# Mutating a nanobody against a CENP-V/GFA domain-containing protein

The starting design was a nanobody (VHH) modelled against a CENP-V/GFA domain-containing protein from Pseudomonadota.

Target sequence: MTERTGGCACGAIKFRITAPFMGVGVCHCTDCQKATGGAPNYVALAPEASFEITQGEVKVYRSKGDSGKEVGRAFCPECGTPLWSKPAPFVAVKLGALDDNADLTPNLHLYTASAAPWHLMHEGIPAFPKMPPPLPQGE

Starting nanobody: EVQLVESGGGLVQPGGSLTLSCAASGFTFSDYLMAWYRQAPGKKRELVAFIDSGGNIVYMDSVKGRFTISRDNAKNSVYLQMNSLRAEDTAVYYCAAQDDITLRRSWGQGTLVTVSS

In silico complex, binder last:
């Protein structure tokens, strides 16, 4: 089992993930663009139970996403680093919040209907105008 | 203080079944994600399955189709039904509880499961 670690820019928040990522997604919804401040949201999906905060306390901004479900976006209250969101039963960890992400490669696009036209898309991977069809849990 | 007490471990033959239980106290059980981990000799502790406070269930690939997790919020208990057991399932099994807000995790003391002929 590969353990991954991450945190915010100022070091106040630290976390770890103790299971393999289920995938690496690129979300182009407008809420994700605002959350990152420019480009789509790059996230690695992990089983919810494998994710643990090891230091500090985050602040969460809650809003309804394009799916109509409430989305909580965790960030560091000291430095503002966006860290994760929790689409149960998974956690979506920002790639930039990981200490080591060099081996991670995107394997799907979400919400391409709202993708910024100036953003070059990763080619050769599935792309969905909104969410892909539902998948069974634990698959 | 969070307390988790596992029970139900033991010796079982390959292909057999076993039910683990975890009794919880010291927190509002229905608000917590409950998980089972296991640690084989000489290996790191690994996630097996979890059931979150909303009832979402996830199994790791190694146990999918063989293990079933459930919770009983009235009894503050989480269970792991293990079927079609294999030698590689031999491990100490740990119950874990995770606060949905702080995401801090607490552990039980563990119960040993041995799968051997």
């Amino acid at each position: 089992m590969t353990e991954r670690t991450g945190g915010c820019a100022c070091g106040a928040i630290k976390f770890r993930i103790t299971a393999p990522f289920m995938g690496v997604g690129v979300c182009h919804c407008t809420d994700c663009q605002k959350a990152t401040g420019g480009a789509p949201n790059y996230v690695a999906l992990a089983p919810e139970a494998s994710f643990e905060i090891t230091q500090g306390e985050v602040k969460v901004y809650r809003s309804k996403g394009d799916s109509g479900k409430e989305v909580g976006r965790a960030f560091c209250p000291e430095c503002g680093t966006p860290l994760w969101s929790k689409p149960a039963p998974f956690v979506a960890v920002k790639l930039g919040a990981l200490d080591d992400n060099a081996d991670l490669t995107p394997n799907l696009h979400l919400y391409t209907a709202s993708a910024a036209p100036w953003h070059l898309m990763h080619e050769g991977i599935p792309a969905f105008p909104k969410m892909p069809p539902p998948l069974p849990q634990g698959e | 203080e969070v307390q988790l007490v596992e029970s139900g471990g033991g010796l079982v033959q390959p292909g057999g079944s076993l039910t683990l239980s975890c009794a919880a106290s010291g927190f509002t059980f229905s608000d917590y994600l409950m998980a089972w981990y296991r640690q084989a000799p000489g290996k790191k502790r690994e996630l097996v399955a979890f059931i979150d406070s909303g009832g979402n269930i996830v199994y790791m690939d190694s146990v999918k189709g063989r293990f079933t997790i459930s919770r009983d919020n009235a009894k503050n208990s989480v269970y792991l039904q293990m079927n079609s057991l294999r030698a590689e399932d031999t491990a100490v099994y740990y119950c874990a509880a995770q606060d949905d807000i702080t995401l801090r995790r607490s552990w039980g003391q563990g119960t040993l499961v041995t799968v051997s002929s």

Residues are numbered sequentially along each chain, without an antibody numbering scheme. The nanobody covered the target's P47, E48 and A49 with L33 of CDR1, F50 of CDR2 and framework residues Y37, L47 and M60. CDR2 also rested on target P89, while CDR3 ran along the target strand from F51 to I53, hydrogen bonding to its backbone.

All structures, and all verdicts on whether binding rose, fell or held steady, were computed rather than measured. Each variant was made from, and compared with, the best design up to that point, called the reference.

## Variant 1: D100S

D100S in CDR3 was predicted to bind worse. The aspartate had sat near the target's similarly charged E48, so a neutral serine might have eased repulsion. However, the variant could not be placed reliably on the target, leaving no contacts to explain the loss.

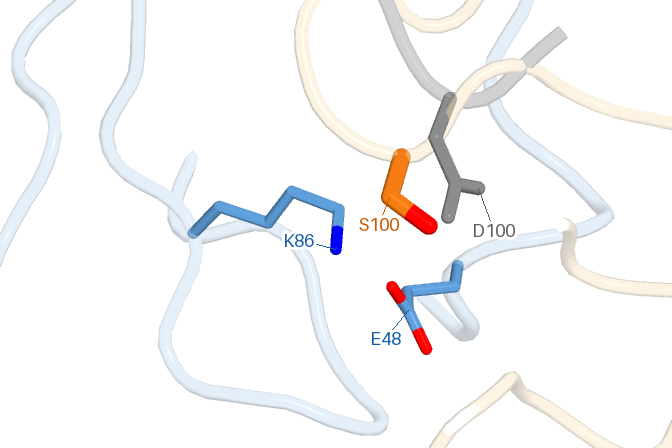
D100S beside target E48 and K86, with the old side chain gray, the new one orange and target residues blue. In every panel, a dashed line is a polar contact in that particular model; the text follows the consensus of the predictions, so the two can differ.

## Variant 2: D52Y

D52Y in CDR2 gave a predicted loss. This aspartate also lay close to target E48. Tyrosine removed the charge but added a bulky ring, which may have fitted poorly, although no dependable binding geometry emerged to show it.

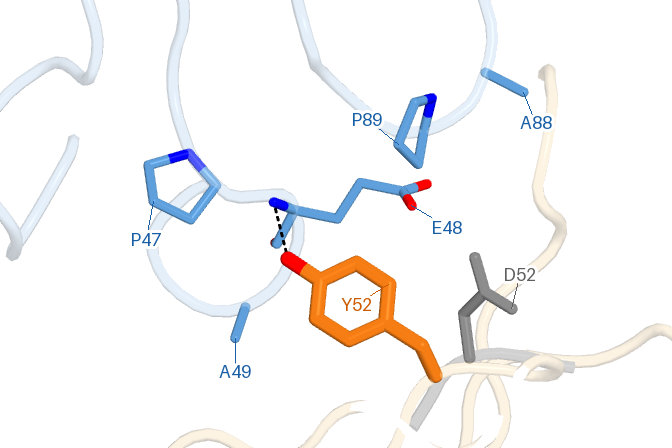
D52Y with target P47, E48, A49, A88 and P89.

## Variant 3: L103M+R105N

The CDR3 pair L103M+R105N produced a large predicted gain and became the reference. M103 kept the leucine's packing against target F51 and I53 and its backbone hydrogen bond with I53, while also reaching target W84 and K86. The longer, more flexible methionine appeared to suit this mostly hydrophobic patch.

N105 gave up the arginine's salt bridge to target E52 and its hydrogen bonds to the backbone of target A49 and F51. In exchange, it made a backbone hydrogen bond to E52 and removed a positive charge near target R16. The binder's D100 also gained a salt bridge to target K86. This variant alone could not apportion the credit.

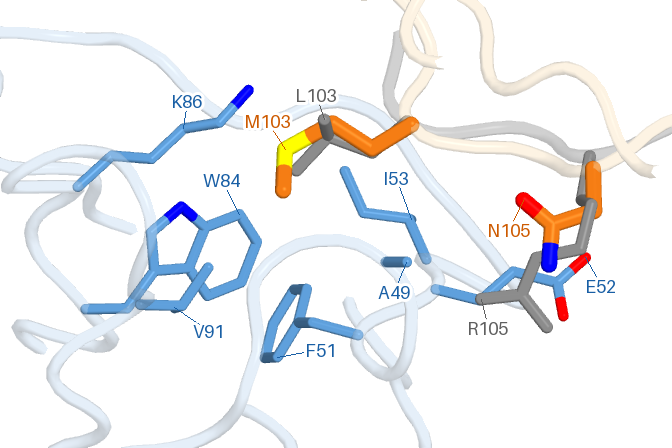
L103M+R105N with target A49, F51, E52, I53, W84, K86 and V91.

## Variant 4: D52E

With D52E, the nanobody was predicted to bind far worse. Glutamate preserved the negative charge that had sat near target E48 but extended it by one carbon, and the model found no convincing placement. Since tyrosine had also lost here, the position may have had little tolerance for larger side chains.

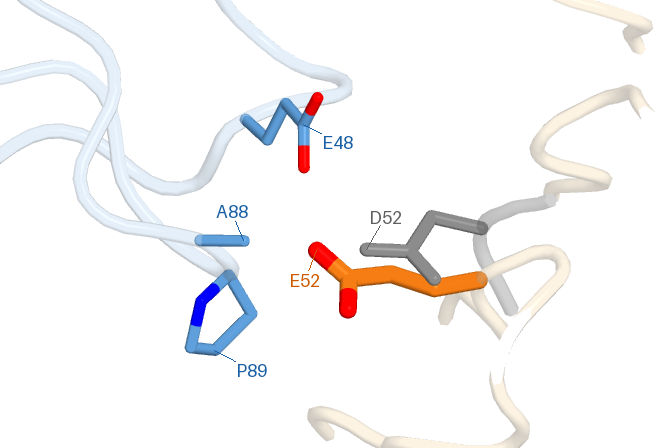
D52E near target E48, A88 and P89.

## Variant 5: V58L

V58L in CDR2 left predicted binding about the same and was not adopted. Valine had touched target P89, and leucine spread onto target P47 and F90 as well. Meanwhile, the binder's N56 lost its contact with P89, so the changes may have offset each other.

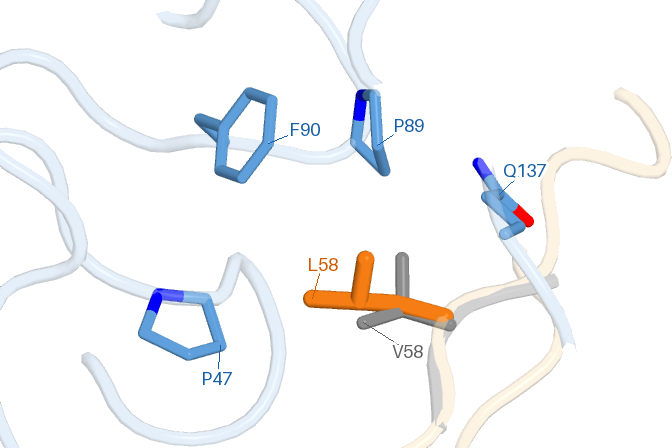
V58L with target P47, P89, F90 and Q137.

## Variant 6: L33T

A large predicted loss followed L33T in CDR1. Leucine had lain against target E48 and A49, which the shorter, more polar threonine only grazed, and the binder's L47 came away from target P47. A new hydrogen bond from binder R104 to the backbone of target G56 did not compensate. Leucine's nonpolar reach seemed to matter.

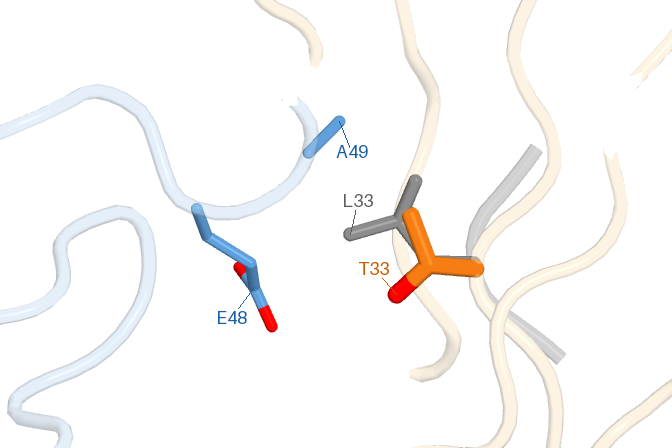
L33T facing target E48 and A49.

## Variant 7: Q98Y

Q98Y in CDR3 was predicted to bind better and was carried forward. Glutamine had hydrogen bonded to the backbone of target F51. Tyrosine bonded to the backbone of both E48 and F51 and packed against them and target A49, probably benefiting from a broad ring tipped with a polar group.

The binder's N105 traded packing on target E52 for new hydrogen bonds to E52 and the backbone of target A49. Binder L47 lost contact with A49, and D100 lost its salt bridge to target K86.

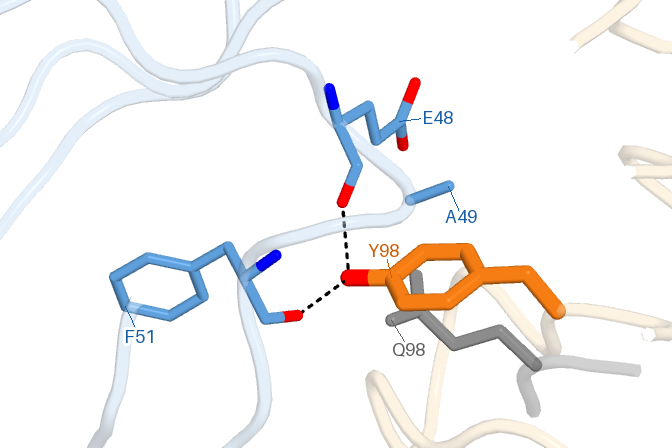
Q98Y with target E48, A49 and F51.

## Variant 8: Y98P

Y98P caused a large predicted loss, and the variant had no trustworthy bound arrangement. Proline could not supply the tyrosine's side-chain hydrogen bonds to target E48 and F51 or match its packing surface. Its constrained backbone may also have distorted the base of CDR3.

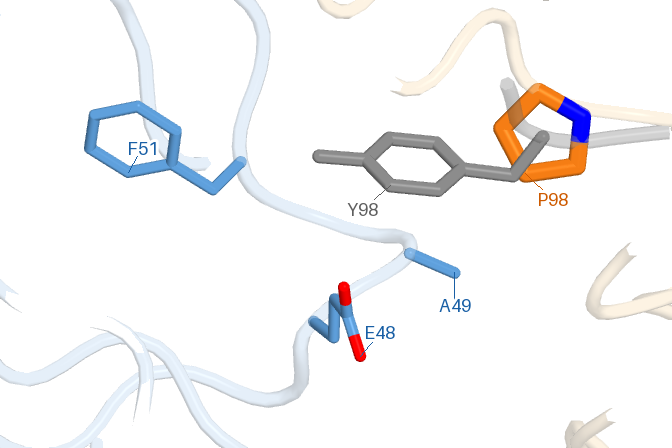
Y98P laid onto the earlier design's pose, with target E48, A49 and F51.

## Variant 9: Y98Q+D100S

Together, Y98Q+D100S were predicted to weaken binding. Q98 retained only the hydrogen bond to the backbone of target F51, while S100 removed the like charge near target E48 and kept a backbone hydrogen bond to target K86. Among several nearby shifts, binder N105 lost its bond to target A49. Losing the tyrosine was a plausible cause, though this comparison did not isolate it.

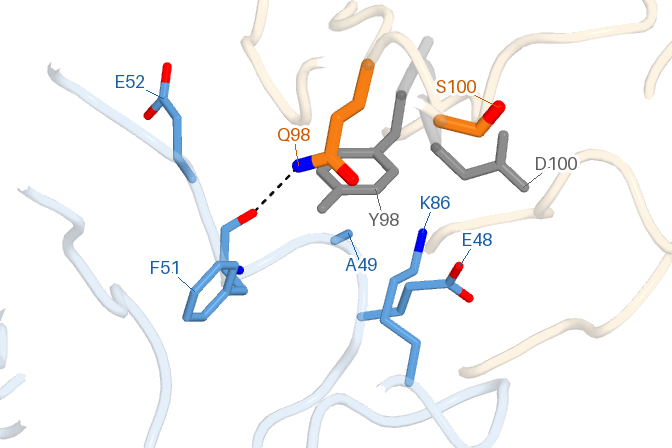
Y98Q+D100S with target E48, A49, F51, E52 and K86.

## Variant 10: D100S

D100S alone brought a predicted gain and joined the reference. Where aspartate had presented a like charge to target E48, serine formed a hydrogen bond, and the backbone bond to target K86 survived.

The same mutation had lost in the starting design, so its value apparently depended on the surrounding CDR3 residues. This design also differed from variant 9 only at position 98, tying that variant's loss to Y98Q.

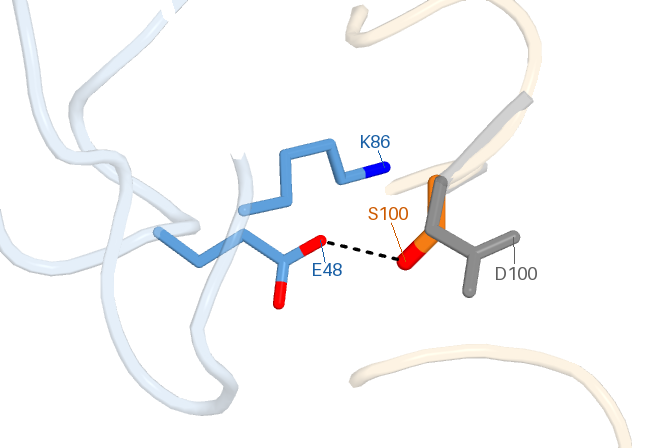
D100S next to target E48 and K86.

## Variant 11: N105Y

Predicted binding fell sharply with N105Y. Asparagine had hydrogen bonded to target E52 and the backbone of target A49, besides packing against E52. A large ring probably could not reproduce this compact polar network, but the variant's placement was too uncertain to confirm that.

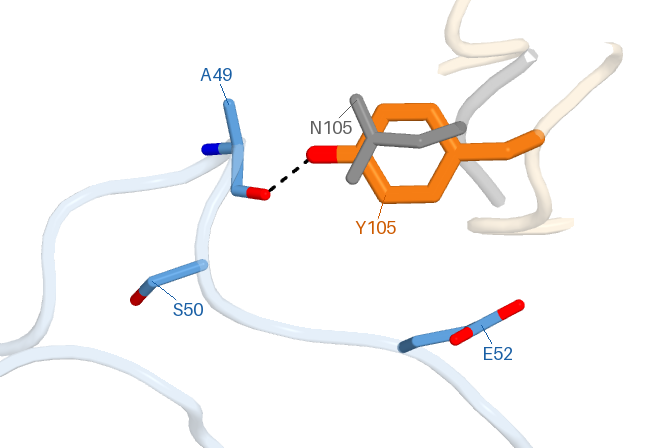
N105Y with target A49, S50 and E52.

## Variant 12: V58Q

V58Q was predicted to bind far worse and yielded no reliable complex. In the reference, valine rested against target P89 and F90. Given that leucine had been tolerated earlier, the likely problem was bringing a polar amide to these nonpolar rings.

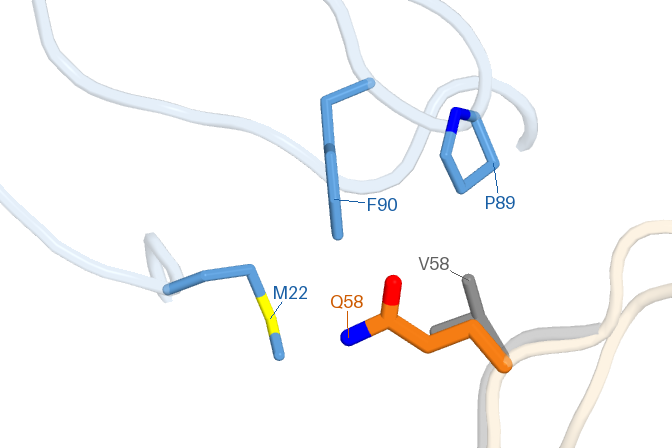
V58Q laid onto the earlier design's pose, with target M22, P89 and F90.

## Variant 13: S100E

S100E was roughly neutral for predicted binding, so serine stayed. Glutamate kept the backbone hydrogen bond to target K86 but replaced the bond to target E48 with a like-charge pairing. Neither charge removal nor serine's hydrogen bond could therefore fully explain variant 10. Perhaps the longer glutamate could position its charge more comfortably than aspartate, but the contacts did not settle this.

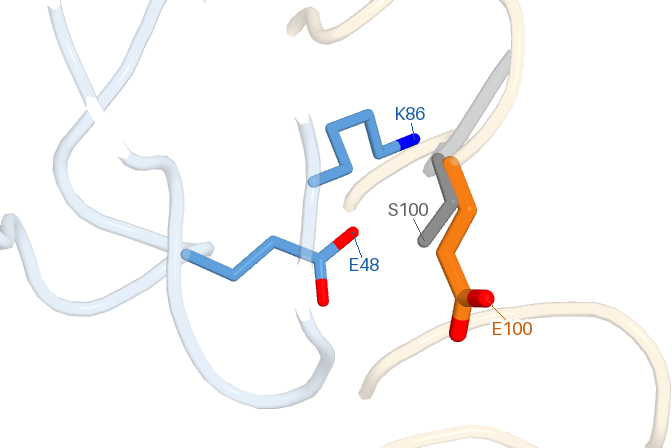
S100E beside target E48 and K86.

## Variant 14: M103L

The reversion M103L resulted in a predicted loss. Leucine kept the backbone bond with target I53 and the packing against target F51, I53, W84 and K86, but missed V91, which methionine reached in the reference. This isolated a benefit of M103, plausibly its extra reach, while leaving the separate effect of R105N unknown.

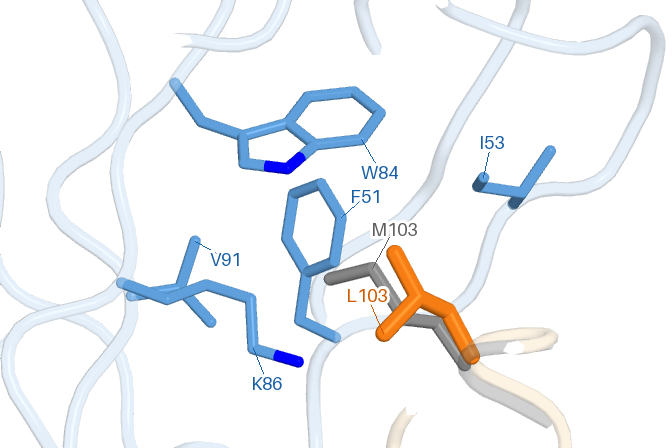
M103L among target F51, I53, W84, K86 and V91.

## Variant 15: Y98F

Y98F led to a large predicted loss. Phenylalanine still packed against target E48, A49 and F51, but without the hydroxyl it made no hydrogen bonds to their backbone. Binder N105 also lost its bond to target A49, and binder L47 its contact with target A19. Alongside the glutamine results, this suggested that position 98 needed both the ring and its polar tip.

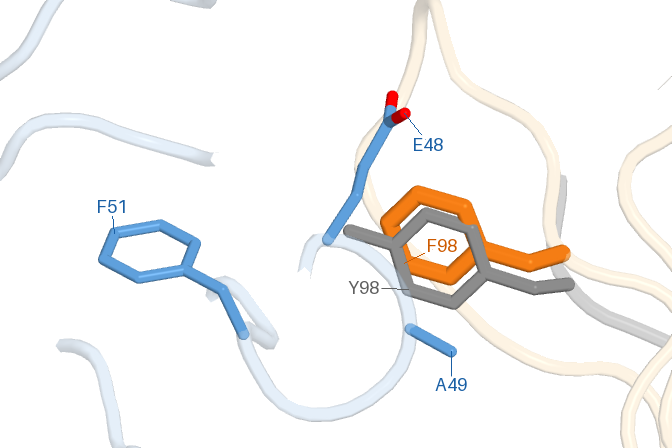
Y98F with target E48, A49 and F51.

## Variant 16: R104K

R104K in CDR3 made no appreciable difference to predicted binding, and arginine was retained. Both residues only brushed target E52 and I53, so exchanging one positive side chain for another probably disturbed little.

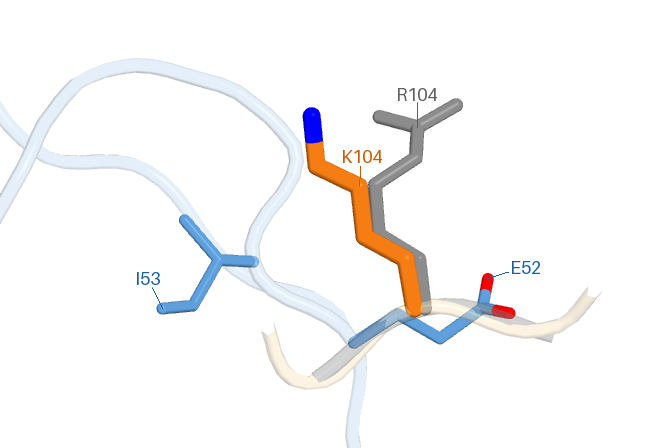
R104K near target E52 and I53.

## Variant 17: A35V+F50I

The combination A35V+F50I, in CDR1 and CDR2, was predicted to bind far worse. Position 35 hardly met target A49 with either residue. I50 kept the phenylalanine's contacts with target P47 and A49 but lost E48 and P89.

Binder L33 and N56 also lost their packing against target A49 and P89, respectively. A new hydrogen bond from binder Y37 to target T18, and the separation of binder D52 from target E48, did not make up for this. The missing ring was a plausible cause, but neither mutation was tested alone.

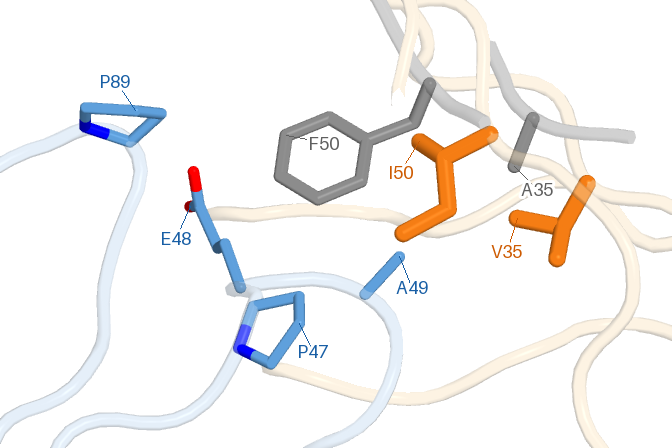
A35V+F50I with target P47, E48, A49 and P89.

## The final design

The best design was variant 10, carrying Q98Y+D100S+L103M+R105N, all in CDR3. It was predicted to bind far better than the start, with moderate confidence in its modelled interface.

Final nanobody: EVQLVESGGGLVQPGGSLTLSCAASGFTFSDYLMAWYRQAPGKKRELVAFIDSGGNIVYMDSVKGRFTISRDNAKNSVYLQMNSLRAEDTAVYYCAAYDSITMRNSWGQGTLVTVSS

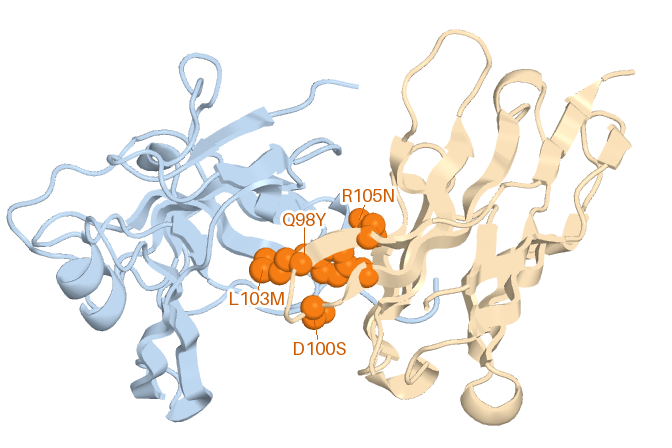
The final complex, with the target pale blue, the binder pale orange and side chains that differ from the start as orange spheres.

## What this target wants from a binder

The predictions favored a CDR3 that combined close packing with hydrogen bonds to the target backbone between E48 and I53. Tyrosine at binder position 98 did both and outperformed glutamine, phenylalanine and proline. Methionine at 103 reached across target F51, I53, W84 and V91, and a compact asparagine at 105 bonded to target A49 and E52. With those in place, serine beat aspartate at binder position 100, and glutamate did about as well as serine. Position 104 accepted arginine or lysine.

Around this core, the predictions favored nonpolar cover for target P47, A49, P89 and F90: leucine at binder position 33, valine or leucine at 58, and probably phenylalanine at 50. They argued against polar replacements at 33 and 58, a bulky ring at 105, and enlarging the binder's D52, despite its closeness to the target's negatively charged E48.